# Side-chain changes in a minibinder against a putative nucleotidyltransferase

The target was a putative nucleotidyltransferase from Gammaproteobacteria.

Target sequence: MTSKSSENPAILKLRELLTKFPQIRLAVLFGSMASGKARPDSDIDVGVQADKELTSDERIAITEAIALAFNRAVDLVDLRTAGQPLLDQIVHNGIQVIGTRHQWGDLIYRNIMENEDFVPYQKRILEGRRRAWMNNS

Starting binder sequence: PSPEEQKQMAIQTFLRKAERLFKRLYAEGKTVEQLLDIAEIAGGAFENHYNRNNPEKVSEKELREILAEMKRQIRELQ

Folding the sequences together gives this model.
């Protein structure tokens, strides 16, 4: 039986493309292309982490390379600065394209520790309760 | 709280939050093997982040205890 990764050619294409940017240490495909629900005109959502925060020139170059290769609108996220709820979505639904176990683990760790700081849609009650909960730990 | 007490509180907070993640991932179909791999990596990341930000370090013994507790948490899901 074929694996799910063999059914998502975007992973293979992204890996080949992004290895040409040696500063990228971790890359994650997320969104509809990662979940297998992409349409022919879907955006491609990619998170990347380099040794340092991406410069504007780096963001442009990476975005252009992906856009050219996929002929799609690109949503490029710098994982160094990704906040909630986006980080949680990336960890839950993303597929690692490039990176080490340590780098993936750091992303998971950030998600673990930042999750309770996240609940902004219930912020009135949860800000008070979050503080009380942390003090009880 | 003392520096040692602050460290133990941070460890317990991490362990409690990690357990929530393990429960969620297990319910979503992750295997025990996948969760154990996640735990090992996340524990190391906790150590690195804590040690970078605090003068009182997580010891090698403490890291082993953290990893053992996460393993126990994951085993209880079965």
């Amino acid at each position: 039986m074929t694996s799910k990764s063999s059914e998502n050619p975007a992973i293979l294409k992204l890996r080949e493309l992004l290895t040409k940017f040696p500063q990228i240490r971790l890359a994650v495909l997320f969104g509809s292309m990662a979940s297998g629900k992409a349409r022919p005109d879907s955006d491609i959502d990619v998170g990347v982490q380099a040794d340092k925060e991406l410069t504007s020139d780096e963001r442009i170059a990476i975005t252009e390379a992906i856009a050219l290769a996929f002929n799609r609108a690109v949503d490029l996220v710098d994982l160094r600065t990704a906040g909630q709820p986006l980080l949680d979505q990336i960890v839950h639904n993303g597929i690692q394209v490039i990176g080490t176990r340590h780098q993936w683990g750091d992303l998971i760790y950030r998600n673990i520790m930042e999750n309770e700081d996240f609940v902004p849609y219930q912020k009135r009650i949860l800000e008070g309760r979050r503080r009380a909960w942390m003090n009880n730990s | 709280p003392s520096p040692e007490e602050q460290k133990q509180m941070a460890i317990q907070t991490f362990l409690r939050k990690a357990e929530r993640l393990f429960k969620r991932l297990y319910a979503e179909g992750k295997t025990v093997e996948q969760l154990l791999d996640i735990a090992e990596i996340a524990g190391g990341a906790f150590e690195n982040h804590y040690n970078r930000n605090n003068p009182e370090k997580v010891s090698e013994k403490e890291l082993r205890e953290i990893l053992a507790e996460m393993k126990r948490q994951i085993r209880e899901l079965q």

Every structure and binding outcome described here was computed, and none was measured in an experiment.

## 1. Ile41→Met

In the starting binder, which served as the first parent, Ile41 on helix 2 lay against the target's Arg101 and Gly105. Changing it to methionine was predicted to strengthen binding greatly, and this design became the parent.

Met41 kept the contact with Arg101 and exchanged Gly105 for the target's Trp104. Isoleucine branches next to the backbone, whereas methionine is longer and more flexible. That extra reach probably let it settle against the tryptophan, whose aromatic ring is a favorable partner for a sulfur-containing side chain.

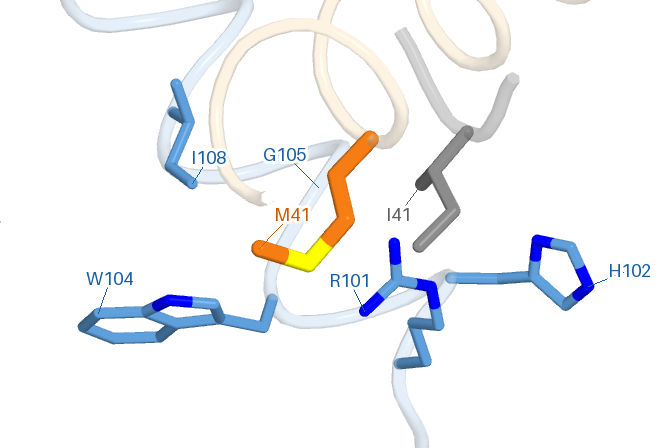
Ile41→Met, with the old side chain in gray, the new one in orange, and target residues Arg101, His102, Trp104, Gly105 and Ile108 in blue. These views use one predicted model apiece and draw its polar contacts as dashes; only those that persist from model to model count as bonds in the text.

## 2. Ala18→Gly

Ala18, on binder helix 1, rested against the target's Ile112. Replacing it with glycine left predicted binding about the same, and the parent was kept.

Gly18 only grazed Ile112. The alanine methyl group apparently contributed little, perhaps because the binder's Phe14, Lys17 and Leu21 also covered this isoleucine.

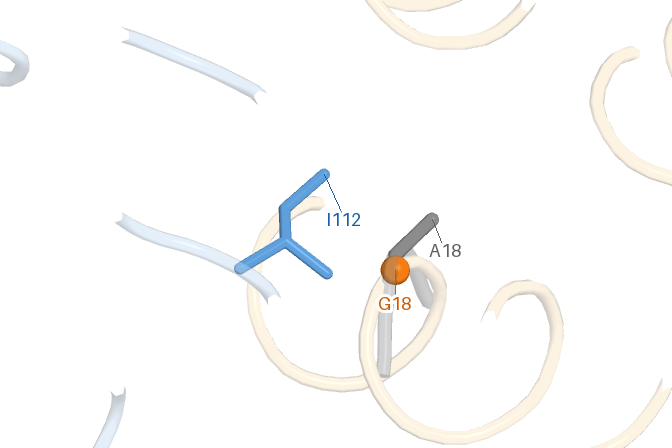
Ala18→Gly beside target residue Ile112.

## 3. Arg24→Ser

Arg24 on binder helix 1, which formed a salt bridge with the target's Asp88, was changed to serine. The predicted effect was positive, and Ser24 was carried forward with Met41 in the new parent.

The salt bridge was gone, but Ser24 lay against the target's His92 and hydrogen-bonded to it, as arginine had in the starting binder. Nearby, the binder's Leu21 gained a contact with the target's Val91. An exposed salt bridge often barely repays the cost of ordering a long side chain and displacing water, so a less bulky residue may have suited this site better.

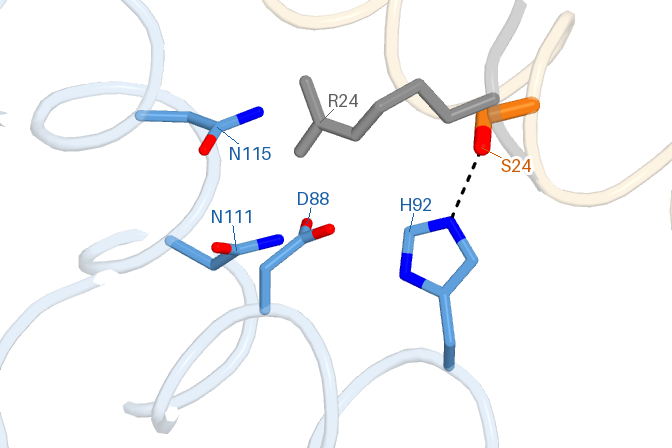
Arg24→Ser with target residues Asp88, His92, Asn111 and Asn115.

## 4. Arg20→Tyr

Arg20 on binder helix 1 made only glancing contact with the target's Glu116. Tyrosine in its place was predicted to be neutral and was not adopted.

Tyr20 found no lasting partner on the target. An aromatic ring generally needs a surface to lie on, and this position seemed to offer none.

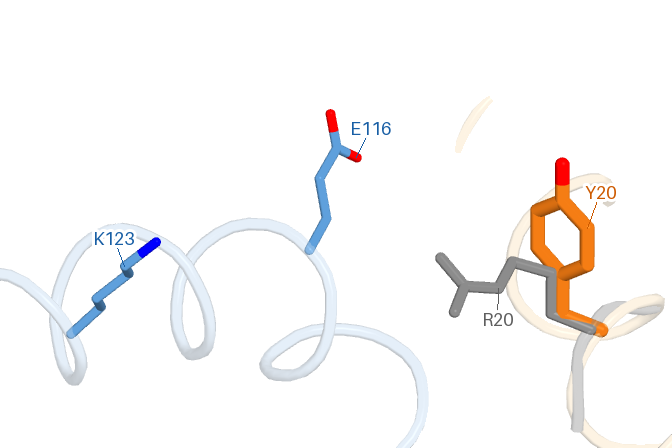
Arg20→Tyr with target residues Glu116 and Lys123.

## 5. His49→Val

On binder helix 2, His49 hydrogen-bonded to the target's Asp106 and leaned on its Tyr109. The change to valine was predicted neither to stabilize nor to destabilize the complex, so the parent stood.

Val49 retained the tyrosine contact but could not form the hydrogen bond. That bond was probably worth little, since both partners could bond to water instead.

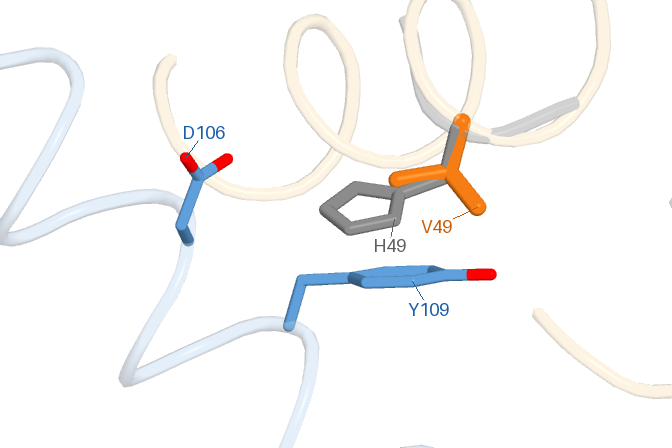
His49→Val beside target residues Asp106 and Tyr109.

## 6. Val58→Ile

Val58, in a binder loop without persistent target contact, was enlarged to isoleucine. Predicted binding was essentially unchanged, and valine was retained.

Ile58 also stayed clear of the target. A hydrogen bond appeared elsewhere, from the binder's Lys30 to the backbone of the target's His92, but it had no evident link to the change.

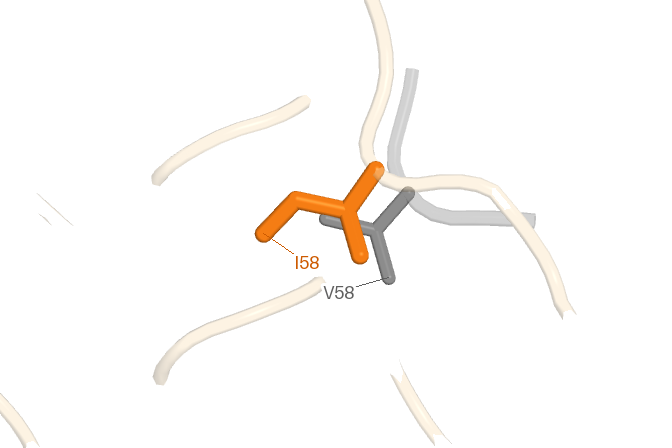
Val58→Ile, with no target residue near enough to be shown.

## 7. Met41→His

The parent's Met41, in contact with the target's Arg101 and Trp104, was replaced by histidine. This was predicted to destabilize the complex severely, and methionine stayed.

His41 touched Arg101 but lost Trp104. Its rigid, polar ring probably could not follow the path of the flexible methionine. Both isoleucine and histidine lacked the tryptophan contact and fared far worse, which suggested that this contact was the source of methionine's advantage.

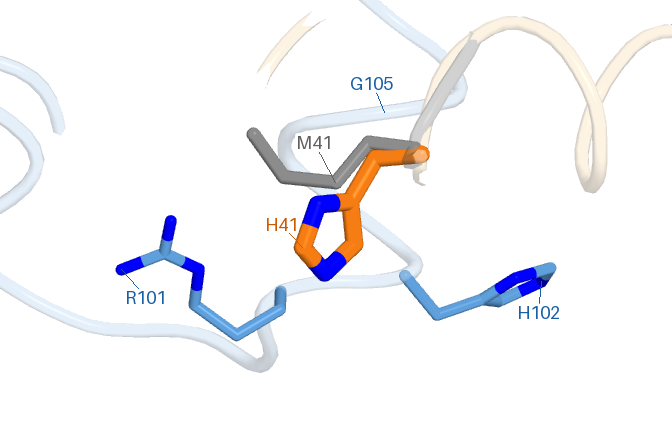
Met41→His with target residues Arg101, His102 and Gly105, the parent overlaid on the new pose.

## 8. Ser24→Glu

The binder's Ser24, which touched and hydrogen-bonded to the target's His92, was changed to glutamate. The predicted effect was negligible, and the parent kept serine.

Glu24 preserved both interactions, although it brought a negative charge close to the target's Asp88. The binder's Leu21 moved from target Val91 to His92, and binder Glu28 gained a hydrogen bond to that histidine. These gains may have offset some repulsion. Taken together, the three residues tried here implied that charge pairing with Asp88 was not decisive.

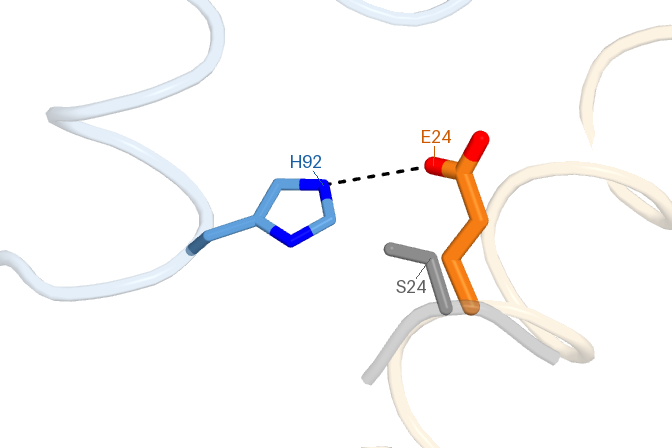
Ser24→Glu beside target residue His92.

## 9. Lys17→Ala

Lys17 on binder helix 1 lay across the target's Ile112 and Met113. Trimming it to alanine made no appreciable difference to predicted binding, and the change was set aside.

Ala17 still met Ile112 but no longer reached Met113, while the binder's Lys30 gained a hydrogen bond to the backbone of target His92. Either the lost contact was minor or the new bond compensated for it.

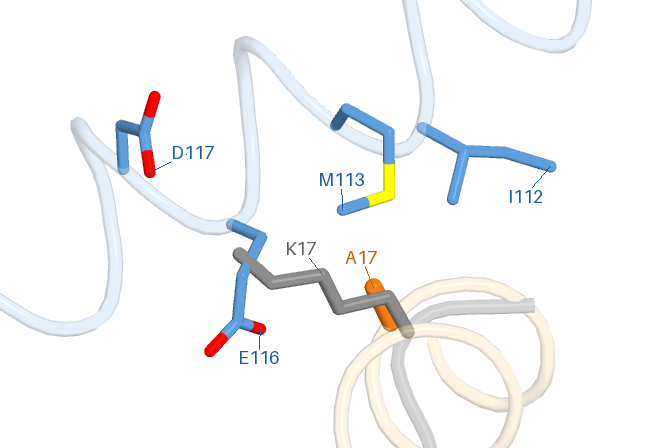
Lys17→Ala with target residues Ile112, Met113, Glu116 and Asp117.

## 10. Ala45→Leu

Ala45 on binder helix 2 sat against the target's Tyr109. Leucine at this position was predicted to weaken binding sharply, so alanine was kept.

Leu45 touched the target's Gly105 and Asp106 as well as Tyr109, while the binder's Leu21 lost target Val91. The likeliest explanation was crowding. Where two helices approach closely, a bulky side chain can wedge them apart even as it gains neighbors of its own.

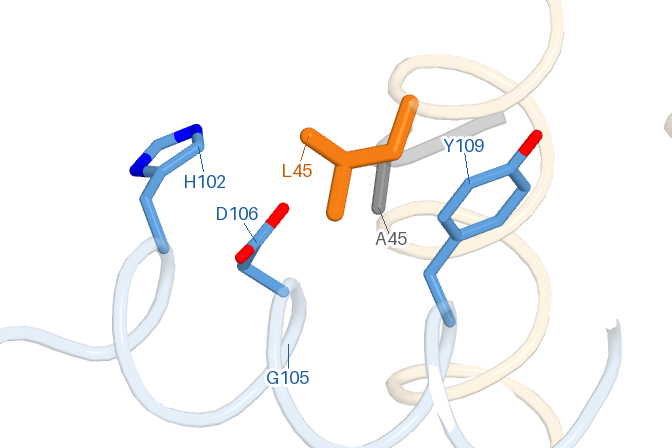
Ala45→Leu with target residues His102, Gly105, Asp106 and Tyr109.

## 11. Arg20→Ser

The binder's Arg20, at the fringe of the target's Glu116, was shortened to serine. The complex was predicted to be about as stable as before, and the parent was unchanged.

Ser20 merely brushed the target's Phe118. Since removing the positive charge carried no clear cost, any attraction to Glu116 was probably weak.

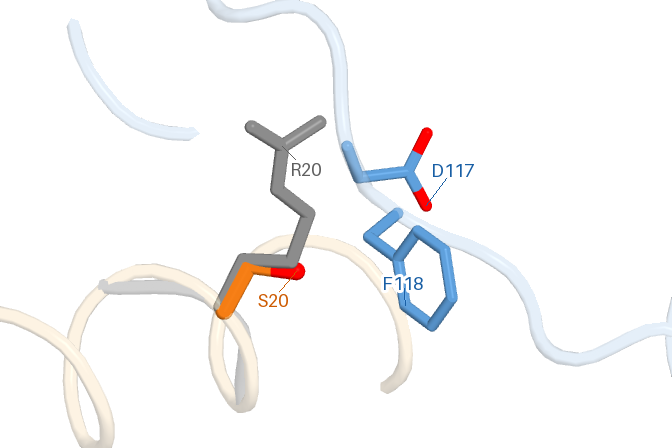
Arg20→Ser with target residues Asp117 and Phe118, the parent superimposed on the new pose.

## 12. Arg20→Gly

Glycine at binder position 20 removed the whole side chain that had skimmed the target's Glu116. The predicted effect was neutral, and arginine remained.

Gly20 had no sustained contact with the target. Charged, aromatic, small polar and absent side chains had now performed alike, as expected of a position outside the working interface.

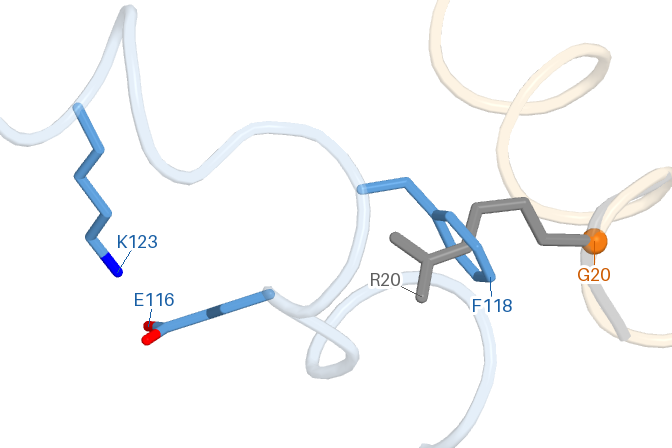
Arg20→Gly with target residues Glu116, Phe118 and Lys123.

## 13. Ala42→Leu

Ala42 on binder helix 2 was just within reach of the target's Ile108, Tyr109 and Ile112. With leucine there, predicted binding stayed level with that of the parent, which was retained.

Leu42 made full contact with all three residues. However, helix 1 of the binder gave up contacts: Phe14 with target Met113, Ala18 with target Ile112, and Leu21 with target Val91. The added bulk seemed to improve packing on one helix at the expense of the other.

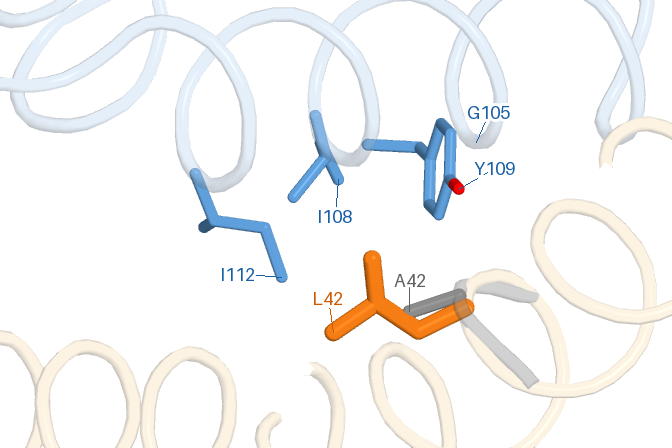
Ala42→Leu with target residues Gly105, Ile108, Tyr109 and Ile112, the parent overlaid on the new pose.

## 14. Phe46→Met

Phe46 on binder helix 2, a neighbor of the target's Tyr109, was changed to methionine. This was predicted neither to strengthen nor to weaken binding and was not carried forward.

Met46 rested on the same tyrosine. A sizable nonpolar side chain appeared sufficient here, with or without an aromatic ring.

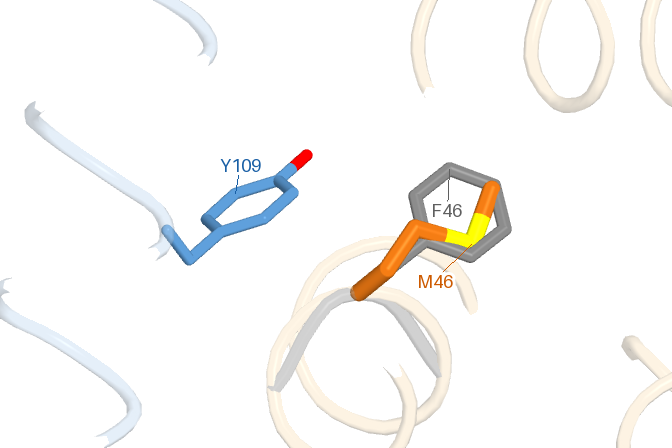
Phe46→Met beside target residue Tyr109, the parent superimposed on the new pose.

## 15. Leu25→Lys

Leu25 on binder helix 1 pressed against the target's His92. When it became lysine, the predicted effect was negative, and the parent kept leucine.

Lys25 scarcely reached His92. The binder's Ser24 lost both its hydrogen bond and its packing with that histidine, and binder Leu21 lost target Val91, although binder Tyr26 now met His92. A charged group was probably a poor substitute for leucine's nonpolar surface, unsettling the surrounding contacts.

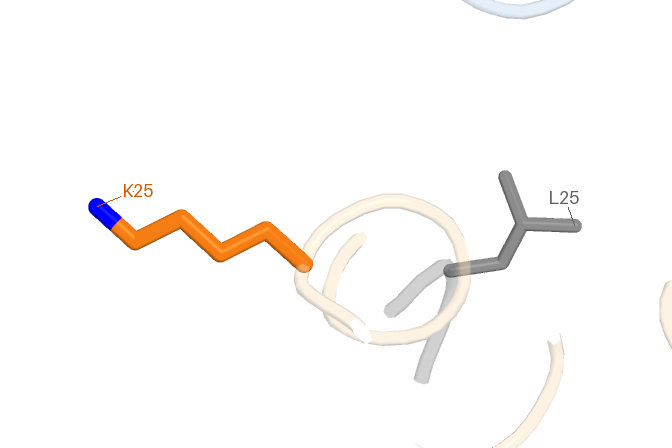
Leu25→Lys, with the parent overlaid on the new pose and no target residue near enough to be shown.

## 16. Leu25→Ser

The same binder leucine, in contact with the target's His92, was changed to serine. A large destabilization of the complex was predicted, and the design was discarded.

Ser25 had only marginal contact with His92, and the binder shifted on the target. Its Tyr26 came against target Val91 and His92, while its Leu21 left Val91 and its Ser24 and Glu28 ceased to pack against His92. Leucine therefore seemed to hold this end of helix 1 in position. Lysine may have done less harm because its long hydrocarbon stem partly replaced the lost bulk.

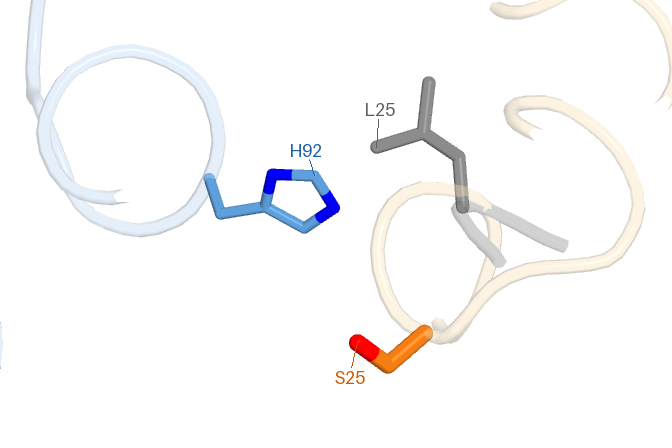
Leu25→Ser beside target residue His92, the parent superimposed on the new pose.

## 17. His49→Trp

The binder's His49, hydrogen-bonded to the target's Asp106 and touching its Tyr109, was enlarged to tryptophan. Predicted binding hardly moved, and histidine stayed.

Like valine, Trp49 kept the tyrosine contact without the hydrogen bond. Tolerance of such different sizes suggested a roomy site at the edge of the interface.

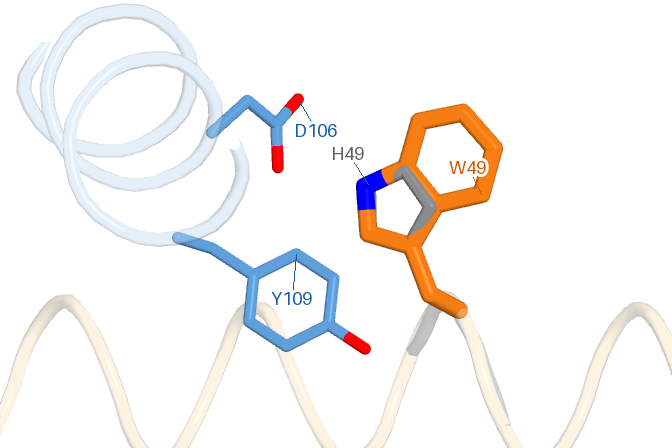
His49→Trp with target residues Asp106 and Tyr109, the parent overlaid on the new pose.

## The best design and what the predictions favor

The best design was design 3, carrying Ile41→Met/Arg24→Ser. It was predicted to bind far more strongly than the starting binder, and its interface was modelled with confidence.

Final binder sequence: PSPEEQKQMAIQTFLRKAERLFKSLYAEGKTVEQLLDIAEMAGGAFENHYNRNNPEKVSEKELREILAEMKRQIRELQ

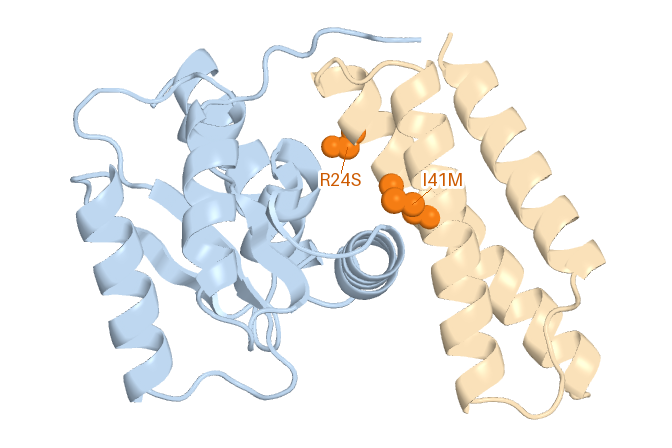
The final complex, with the target in pale blue, the binder in pale orange, and the changed side chains Met41 and Ser24 as orange spheres.

On binder helix 2, the predictions favored a long, flexible, nonpolar residue at position 41, where methionine reached the target's Trp104, and a small one at position 45 against the target's Tyr109. Binder positions 46 and 49 also met that tyrosine but accepted other nonpolar side chains. The binder's Asp37 and Glu40 formed salt bridges with target Arg101, and its Ile38 touched target Ile108, although none of these three was varied.

On binder helix 1, Phe14 and Leu21, also unvaried, together covered the target's Val91, Tyr109, Ile112 and Met113. Beside the target's His92, the predictions favored leucine at binder position 25 and a hydrogen-bonding residue smaller than arginine at position 24. The changes tried at binder positions 17, 18, 20, 42 and 58 made little difference.

The binder choices to avoid, according to the predictions, were isoleucine or histidine at position 41, bulk such as leucine at 45, a charged or small polar residue at 25, and arginine at 24 despite its salt bridge.